User: Here are a target, adenylosuccinate synthetase from Planctomycetota, and a 77-residue minibinder.

Target: MGQYIRDKGNEYGTTTGRPRRCGWFDAVVVSYAVKIGSIDEIVLLHLDTMSGLKEIQVCNAYEIDGKETTFFPSNIIRLAKARCVYETVPGWDEDITEAKNFDELPVNAKNYVKLIEKLIGRPIRMVGVGPKRTQTIYR

Starting design: QRRFLFIMQWLNDDDEDDDDDDDDGPPKTFTPAFVVVEPGDVDDEEAARELHARLRAAGFSEEQIEEIIEIVRERLQ

This is the structural model for those sequences.
Amino acid sequence: MGQYIRDKGNEYGTTTGRPRRCGWFDAVVVSYAVKIGSIDEIVLLHLDTMSGLKEIQVCNAYEIDGKETTFFPSNIIRLAKARCVYETVPGWDEDITEAKNFDELPVNAKNYVKLIEKLIGRPIRMVGVGPKRTQTIYR
Amino acid sequence: QRRFLFIMQWLNDDDEDDDDDDDDGPPKTFTPAFVVVEPGDVDDEEAARELHARLRAAGFSEEQIEEIIEIVRERLQ
Repeated sequence: MGQYIRDKGNEYGTTTGRPRRCGWFDAVVVSYAVKIGSIDEIVLLHLDTMSGLKEIQVCNAYEIDGKETTFFPSNIIRLAKARCVYETVPGWDEDITEAKNFDELPVNAKNYVKLIEKLIGRPIRMVGVGPKRTQTIYR
Repeated sequence: QRRFLFIMQWLNDDDEDDDDDDDDGPPKTFTPAFVVVEPGDVDDEEAARELHARLRAAGFSEEQIEEIIEIVRERLQ
């Protein structure tokens, strides 16, 4: 769905070999996917890649034709016009790859995960904190 | 049967007009790689191949795909 559209855009961007591509979490499309997919559990991987950021943004709405909406657009024309509306939260500097449980995460990392849960309406039961399979926190 | 949504949180360089390669500043666009997975997606070789293909299409690397498949197996086992 939204991933497919963004993947096409990313394909063109990654072939240049120079720019780095970074993305903030889009709660509008994920909330939609959760609803239409009847999702029971969320697994959020690679939280460790965010260590060192001063601020983290989360897209909590789209602006289309001057109006905000928390609902994913019904057609591709409206989606193409959508701009993310961001909510900013503080980041963390700590290396989290050795965290064994949720309480060991920096408070700002915990709050980021909780914000995502709030926005998408489903609990995040597993949090990946590193590239290895064993670097997964269960909640 | 339980349905999982795997969401990749990562940072990629933006193809933007920023000329500072050392600046790991926050991206302006987000492309979440997410895929819906069911326990039955690892029940046999054919199901696992189809899951692998879906994960590849969503942009997951081979290492990430192996990670997801093992997580699904562990929660089912």

How does the design sit?

Reply: Its first strand pairs backbone to backbone with the target's D40 to L45 stretch, placing binder L5 against target I39 and I42, and binder I7 against target F25, I42 and L44. Its second strand lies over target G23 to A33, while its second helix forms salt bridges with target E41 and R133. All structures and outcomes here come from a prediction model, and none is a laboratory measurement.

User: What happens with L5E, N12D, V36P and E63R?

Reply: Together they are expected to reduce affinity sharply, so the starting design remains the parent sequence. The model cannot place this variant reliably. Binder L5 and V36 both rest on target I39 in the parent sequence, so a charge in that greasy patch and a proline in the strand are plausible causes, though neither is tested alone.

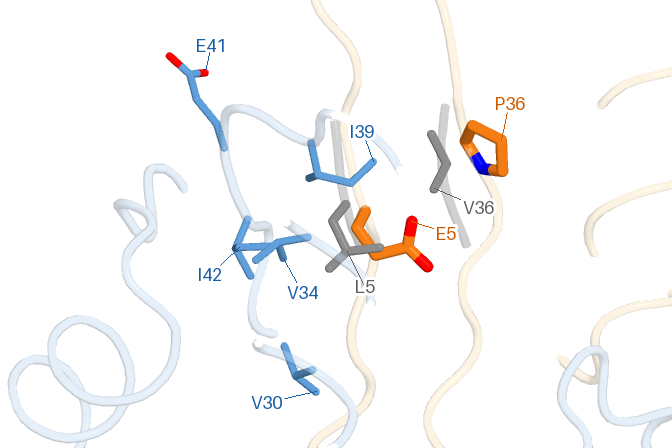
L5E and V36P near target V34, I39 and I42, with old side chains gray, new ones orange and target residues blue. Throughout, dashed lines are the polar contacts of just the one model drawn; the description keeps to bonds found in a majority of the models.

User: How about D13N, F30W and Q64P?

Reply: This round is predicted to be neutral and is not kept. The binder shifts, N13 lacks the salt bridge to target R20, and W30 only grazes target C22, whereas F30 lies against target G23, W24 and F25. Those starting contacts may be dispensable.

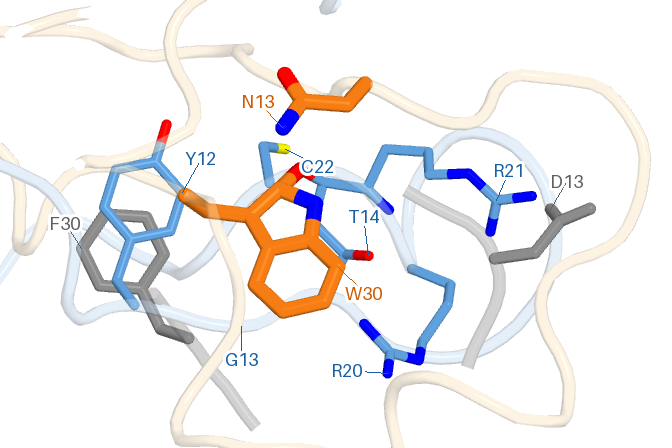
F30W and D13N near target R20, R21 and C22, with the old binder overlaid on the new pose.

User: And R2P, F34L and E67L?

Reply: The modelled interaction gets stronger, and this becomes the parent sequence. Binder P2 gives up a salt bridge with target E41 but sits against D40 and E41. L34 keeps only target V30 of the phenylalanine's partners. L67 settles onto target L45 and R133, which the glutamate merely brushes, and binder F4 reaches target M126 as the pose moves. Better nonpolar packing could explain the gain, but no single mutation can be credited.

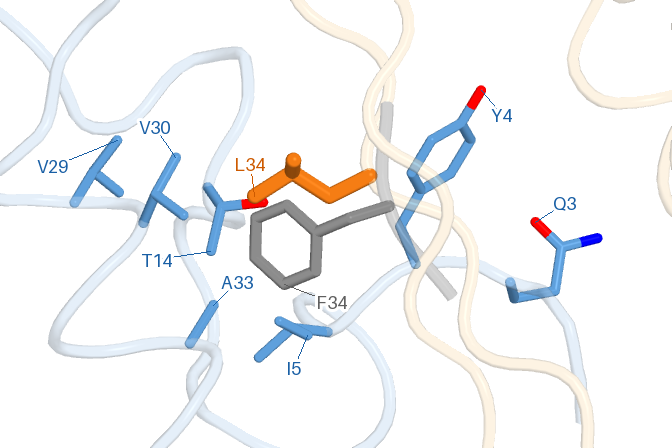
F34L near target V29, V30 and A33.

User: What do I7A, L55P, L67A and E74D do?

Reply: The variant ranks worse and is dropped. Binder A7 keeps its backbone pairing but no longer reaches target F25, I42 or L44. A67 loses target L45, and the shorter D74 loses the salt bridge to target R133 and the hydrogen bond to Y138. Trimming these side chains probably leaves gaps, and P55, though not a contact, may disturb its helix.

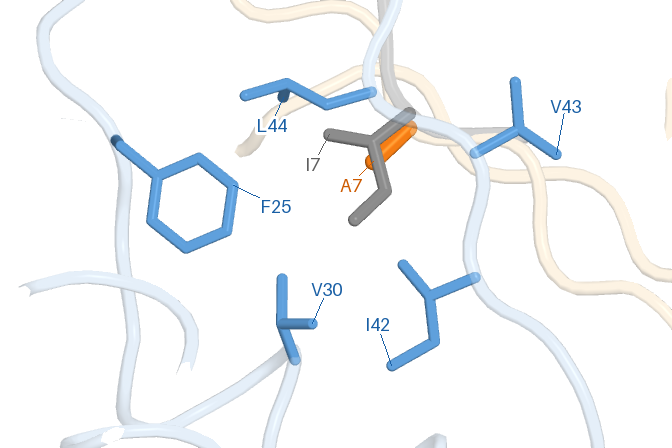
I7A near target F25, I42 and L44.

User: What about L11M alone?

Reply: It ranks about the same, so the leucine stays. The methionine reaches target T49 in a shifted pose, where the leucine has no lasting partner. An added contact need not improve a prediction.

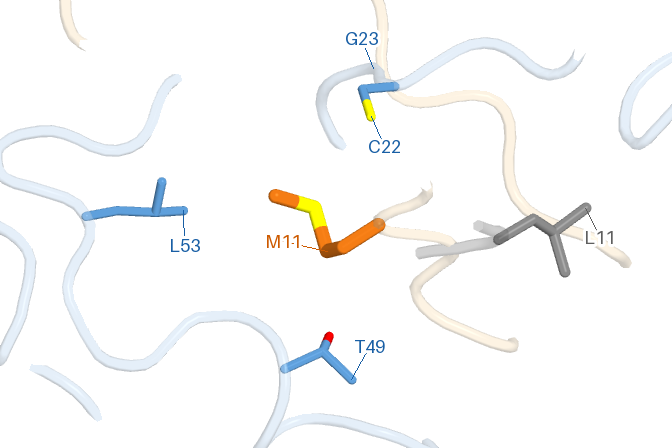
L11M near target T49 and L53, with the old binder overlaid on the new pose.

User: And L34K?

Reply: This mutation is predicted to be deleterious and is discarded. The lysine still touches target V30, but the binder moves and its I7 loses target I42. A charged side chain likely suits this valine-rich surface less well than leucine or phenylalanine does.

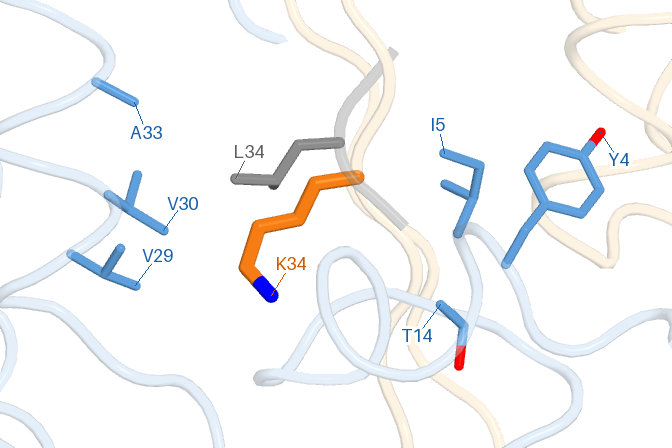
L34K near target V29, V30 and A33.

User: How does R3L fare?

Reply: It is expected to reduce affinity, so the arginine is retained. Leucine preserves the backbone bonds to target D40 and E41 and touches I39, but cannot hydrogen-bond to the backbone of target G37. The pose also shifts, taking binder F4 off target M126. Either loss might contribute.

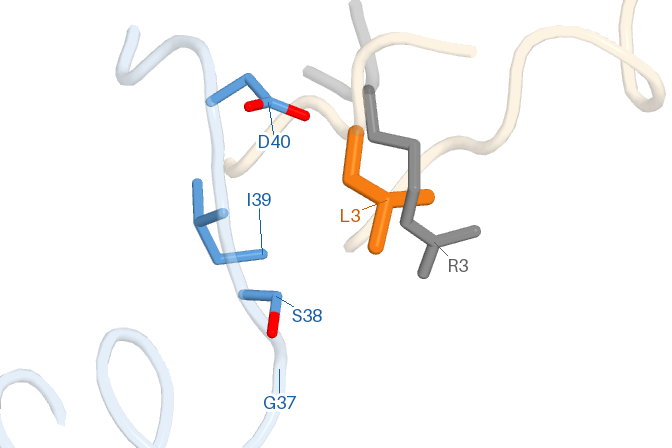
R3L near target G37, S38, I39 and D40.

User: What comes of D15P, F30P, T31V and P32M?

Reply: The set is predicted to be beneficial and becomes the parent sequence. The second strand resettles: binder P30 makes a backbone hydrogen bond with target G23 and lies against W24, V31 meets target R21, and M32 covers target F25, D26 and V30. The old residues at 31 and 32 have no stable partners, so the wider coverage may be what helps. P15 makes no lasting contact.

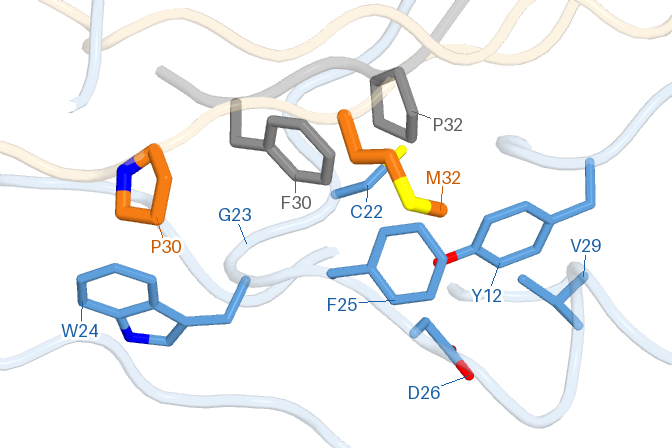
F30P and P32M near target G23, W24, F25 and D26.

User: Does A58G change anything?

Reply: The ranking is essentially unchanged, and the alanine stays. Both residues only skim the target. Binder M32 gains a backbone bond to target G23 and binder L34 reaches target V29, without any evident benefit.

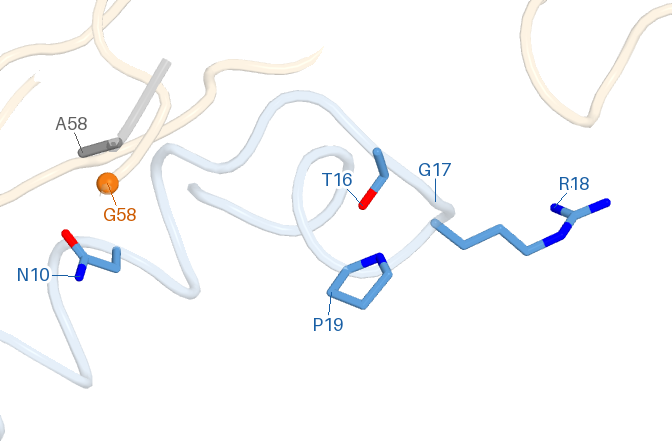
A58G near target N10, R18 and P19.

User: What about N12E?

Reply: It is expected to enhance affinity and joins the parent sequence. The asparagine only brushes target R21, whereas the longer, negatively charged glutamate forms a salt bridge with target R6. The gain belongs to this one mutation, and the charge pair is its likely source, even though binder R3 slips off target S38.

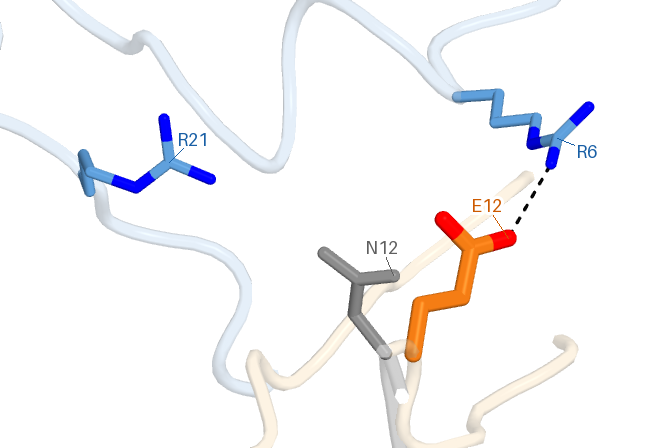
N12E near target R6 and R21.

User: And R3Y, D14H, V31I and E70D?

Reply: The prediction is neutral, and none is carried forward. Binder Y3 loses the hydrogen bond to target G37, and H14 loses the salt bridge to target R21. I31 now leans on that arginine, while D70 stays against target R133. Leucine at position 3 also lacks the G37 bond, so either that bond does not fully explain the earlier drop or something here compensates.

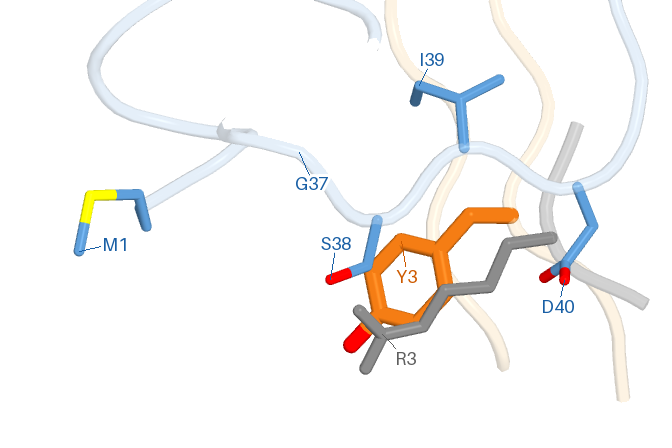
R3Y near target G37, I39 and D40.

User: How do P30R, E70Q and R75E turn out?

Reply: The modelled interaction is about as strong as before, so the parent sequence stands. Binder R30 still lies on target G23 and W24, and Q70 on target R133. The charge reversal at 75 trades a salt bridge with target E41 for one with R125, adding contact with M126 and a hydrogen bond to Y138. Having partners of both signs nearby may make the swap tolerable.

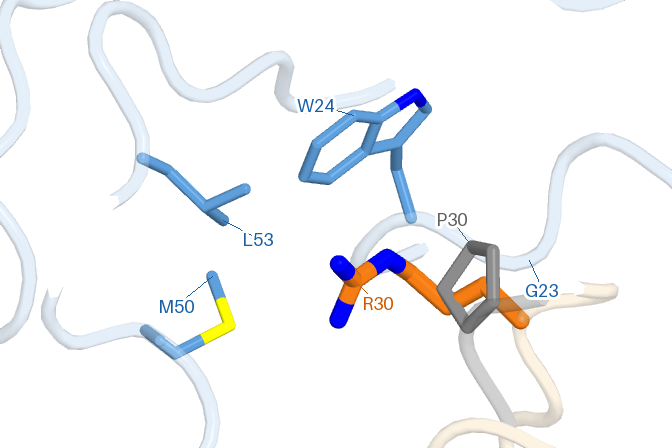
P30R near target G23 and W24.

User: What about F4R, M8N, Q9L and L67R?

Reply: This variant ranks far worse and is set aside. Binder L9 cannot make the glutamine's hydrogen bonds to target Y112, and the backbone bond to target T49 goes too. N8 pulls away from target L45 and H46, R4 leaves target M126, and R67 leaves L45. The arginines find polar partners, R4 at target E41 and R67 at target G130, Q135 and T136, but these apparently cannot replace what is lost.

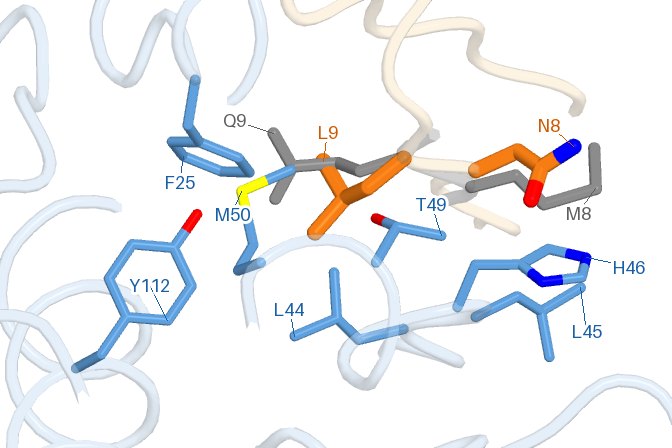
Q9L and M8N near target L45, H46, T49 and Y112.

User: And E38K, F60A and R75S?

Reply: The modelled interaction gets weaker, so they are not adopted. Binder A60 loses the phenylalanine's contact with target Y4, and S75 loses the E41 salt bridge without finding a substitute as the glutamate does. Binder L67 also comes off target L45. Position 38 has little contact either way, so the two shortened side chains are the likelier causes.

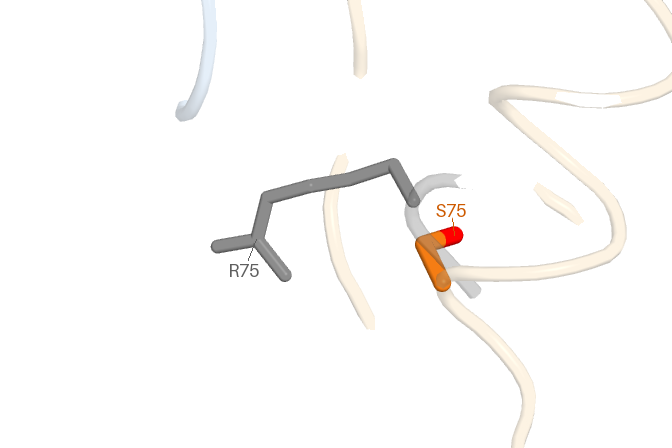
R75S with the old binder overlaid on the new pose and no target residue near enough to draw.

User: What happens with M8R, Q64R and I71F?

Reply: They are predicted to be strongly deleterious and are left behind. Binder R64 gains contacts with target H46, G130 and P131, and F71 only grazes target Y138. Meanwhile R8 and L67 both lose target L45, and binder F4 loses target M126. As in the round with M8N, a polar residue at 8 accompanies a large drop, which suggests that L45 needs nonpolar cover.

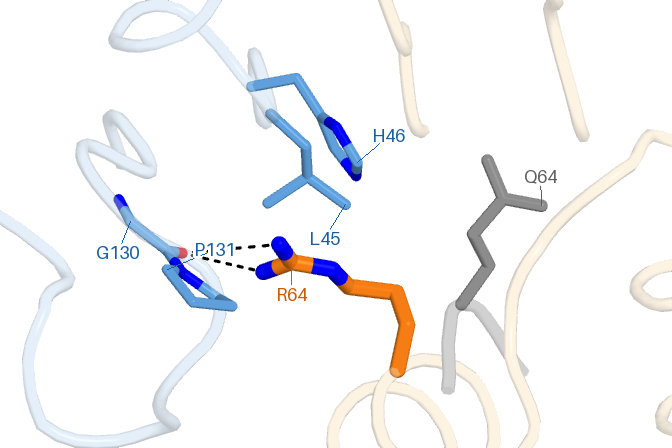
Q64R near target H46, G130 and P131.

User: How about L5K, E38W, I68W and R75H?

Reply: Affinity is expected to fall steeply, and the parent sequence is kept. No dependable pose emerges, so there are no new contacts to read. As with L5E, a charge replaces the leucine facing target I39, although the bulky tryptophans or the loss of binder R75's salt bridge could also be responsible.

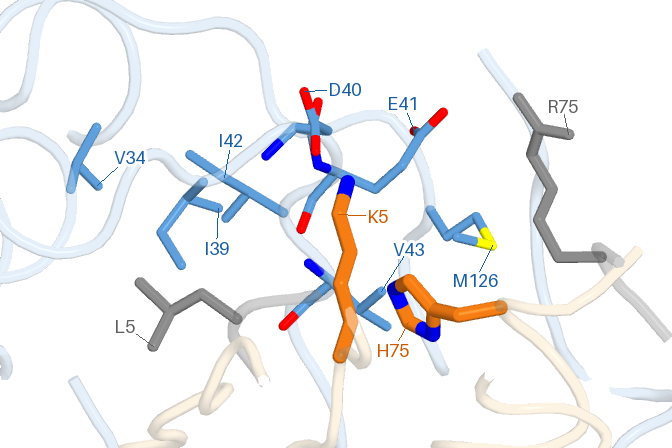
L5K and R75H near target I39, E41 and M126, with the variant overlaid on the earlier design's pose.

User: And E16F?

Reply: It is predicted to be neutral and is not taken up. Neither side chain has a consistent target partner from this binder loop, which probably explains the indifference.

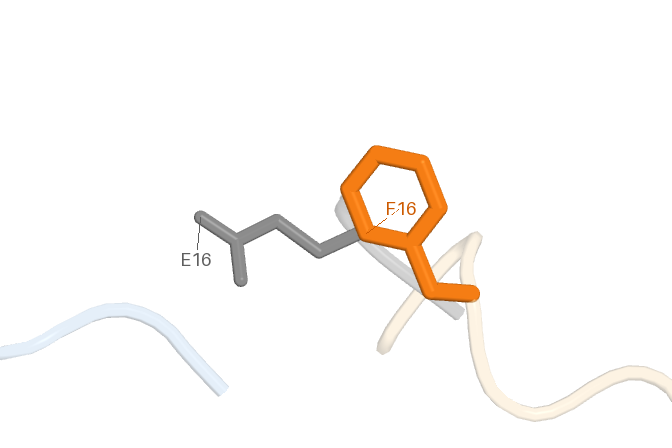
E16F with the old binder overlaid on the new pose and no target residue near enough to draw.

User: What do L5I, D14R, Q64N and E70R give?

Reply: The design ranks worse, leaving the parent sequence in place. Binder I5 touches target V34 and I42 as well as I39, and N64 hydrogen-bonds to target H46. However, R14 loses the salt bridge to target R21, and R70 sits against the like-charged target R133. In the shifted pose, binder I7 leaves target I42 and binder Q9 loses its backbone pairing with target L45. Charge repulsion or disturbed strand pairing may outweigh the gains.

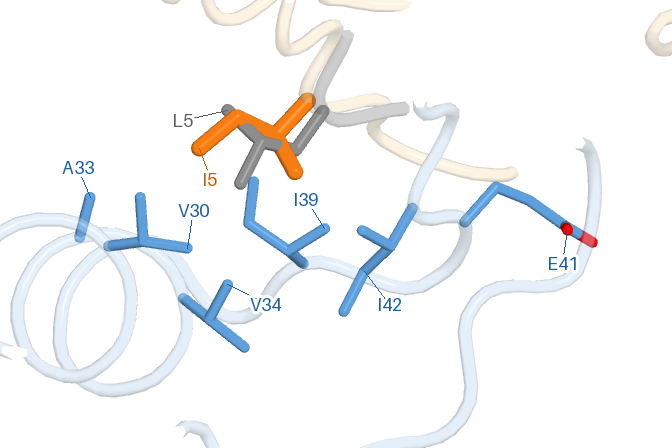
L5I near target V34, I39 and I42.

User: Which design is best overall?

Reply: The one reached with N12E, which also carries R2P, D15P, F30P, T31V, P32M, F34L and E67L. It ranks far better than the start, and its predicted interface is confident.

Final design: QPRFLFIMQWLEDDPEDDDDDDDDGPPKTPVMALVVVEPGDVDDEEAARELHARLRAAGFSEEQIELIIEIVRERLQ

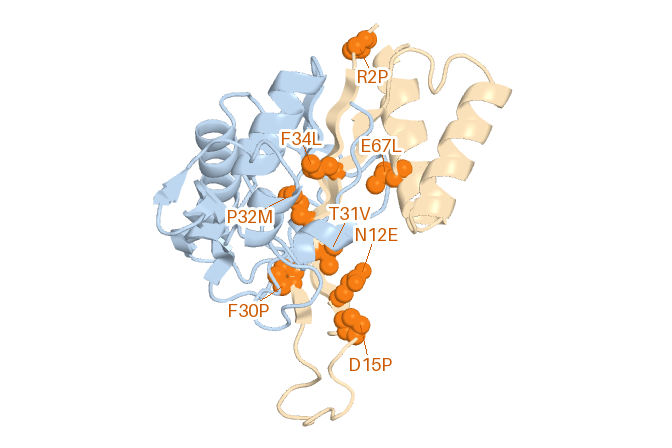
The whole final complex, with the target pale blue, the binder pale orange and side chains that differ from the start as orange spheres.

User: So what does this target want from a binder?

Reply: The predictions favor a strand paired with target D40 to L45, with nonpolar side chains at binder 4, 5, 7 and 8 covering target M126, I39, F25 and L45, and a glutamine at 9 bonding to target Y112. Around it, they favor methionine at 32 and leucine at 34 over target V30, leucine at 67 on target L45, and phenylalanine at 60 on target Y4. At the edges, they favor glutamates at 12 and 74 facing target R6 and R133, and a residue at 75 that can form a salt bridge.

Single mutations support glutamate at 12 and argue against lysine at 34 or leucine in place of arginine at 3. The rest is inferred from combined mutations, where the predictions disfavor charge at 5, polar residues at 8, small side chains at 7, 60 or 67, and new contacts gained at the expense of the central strand.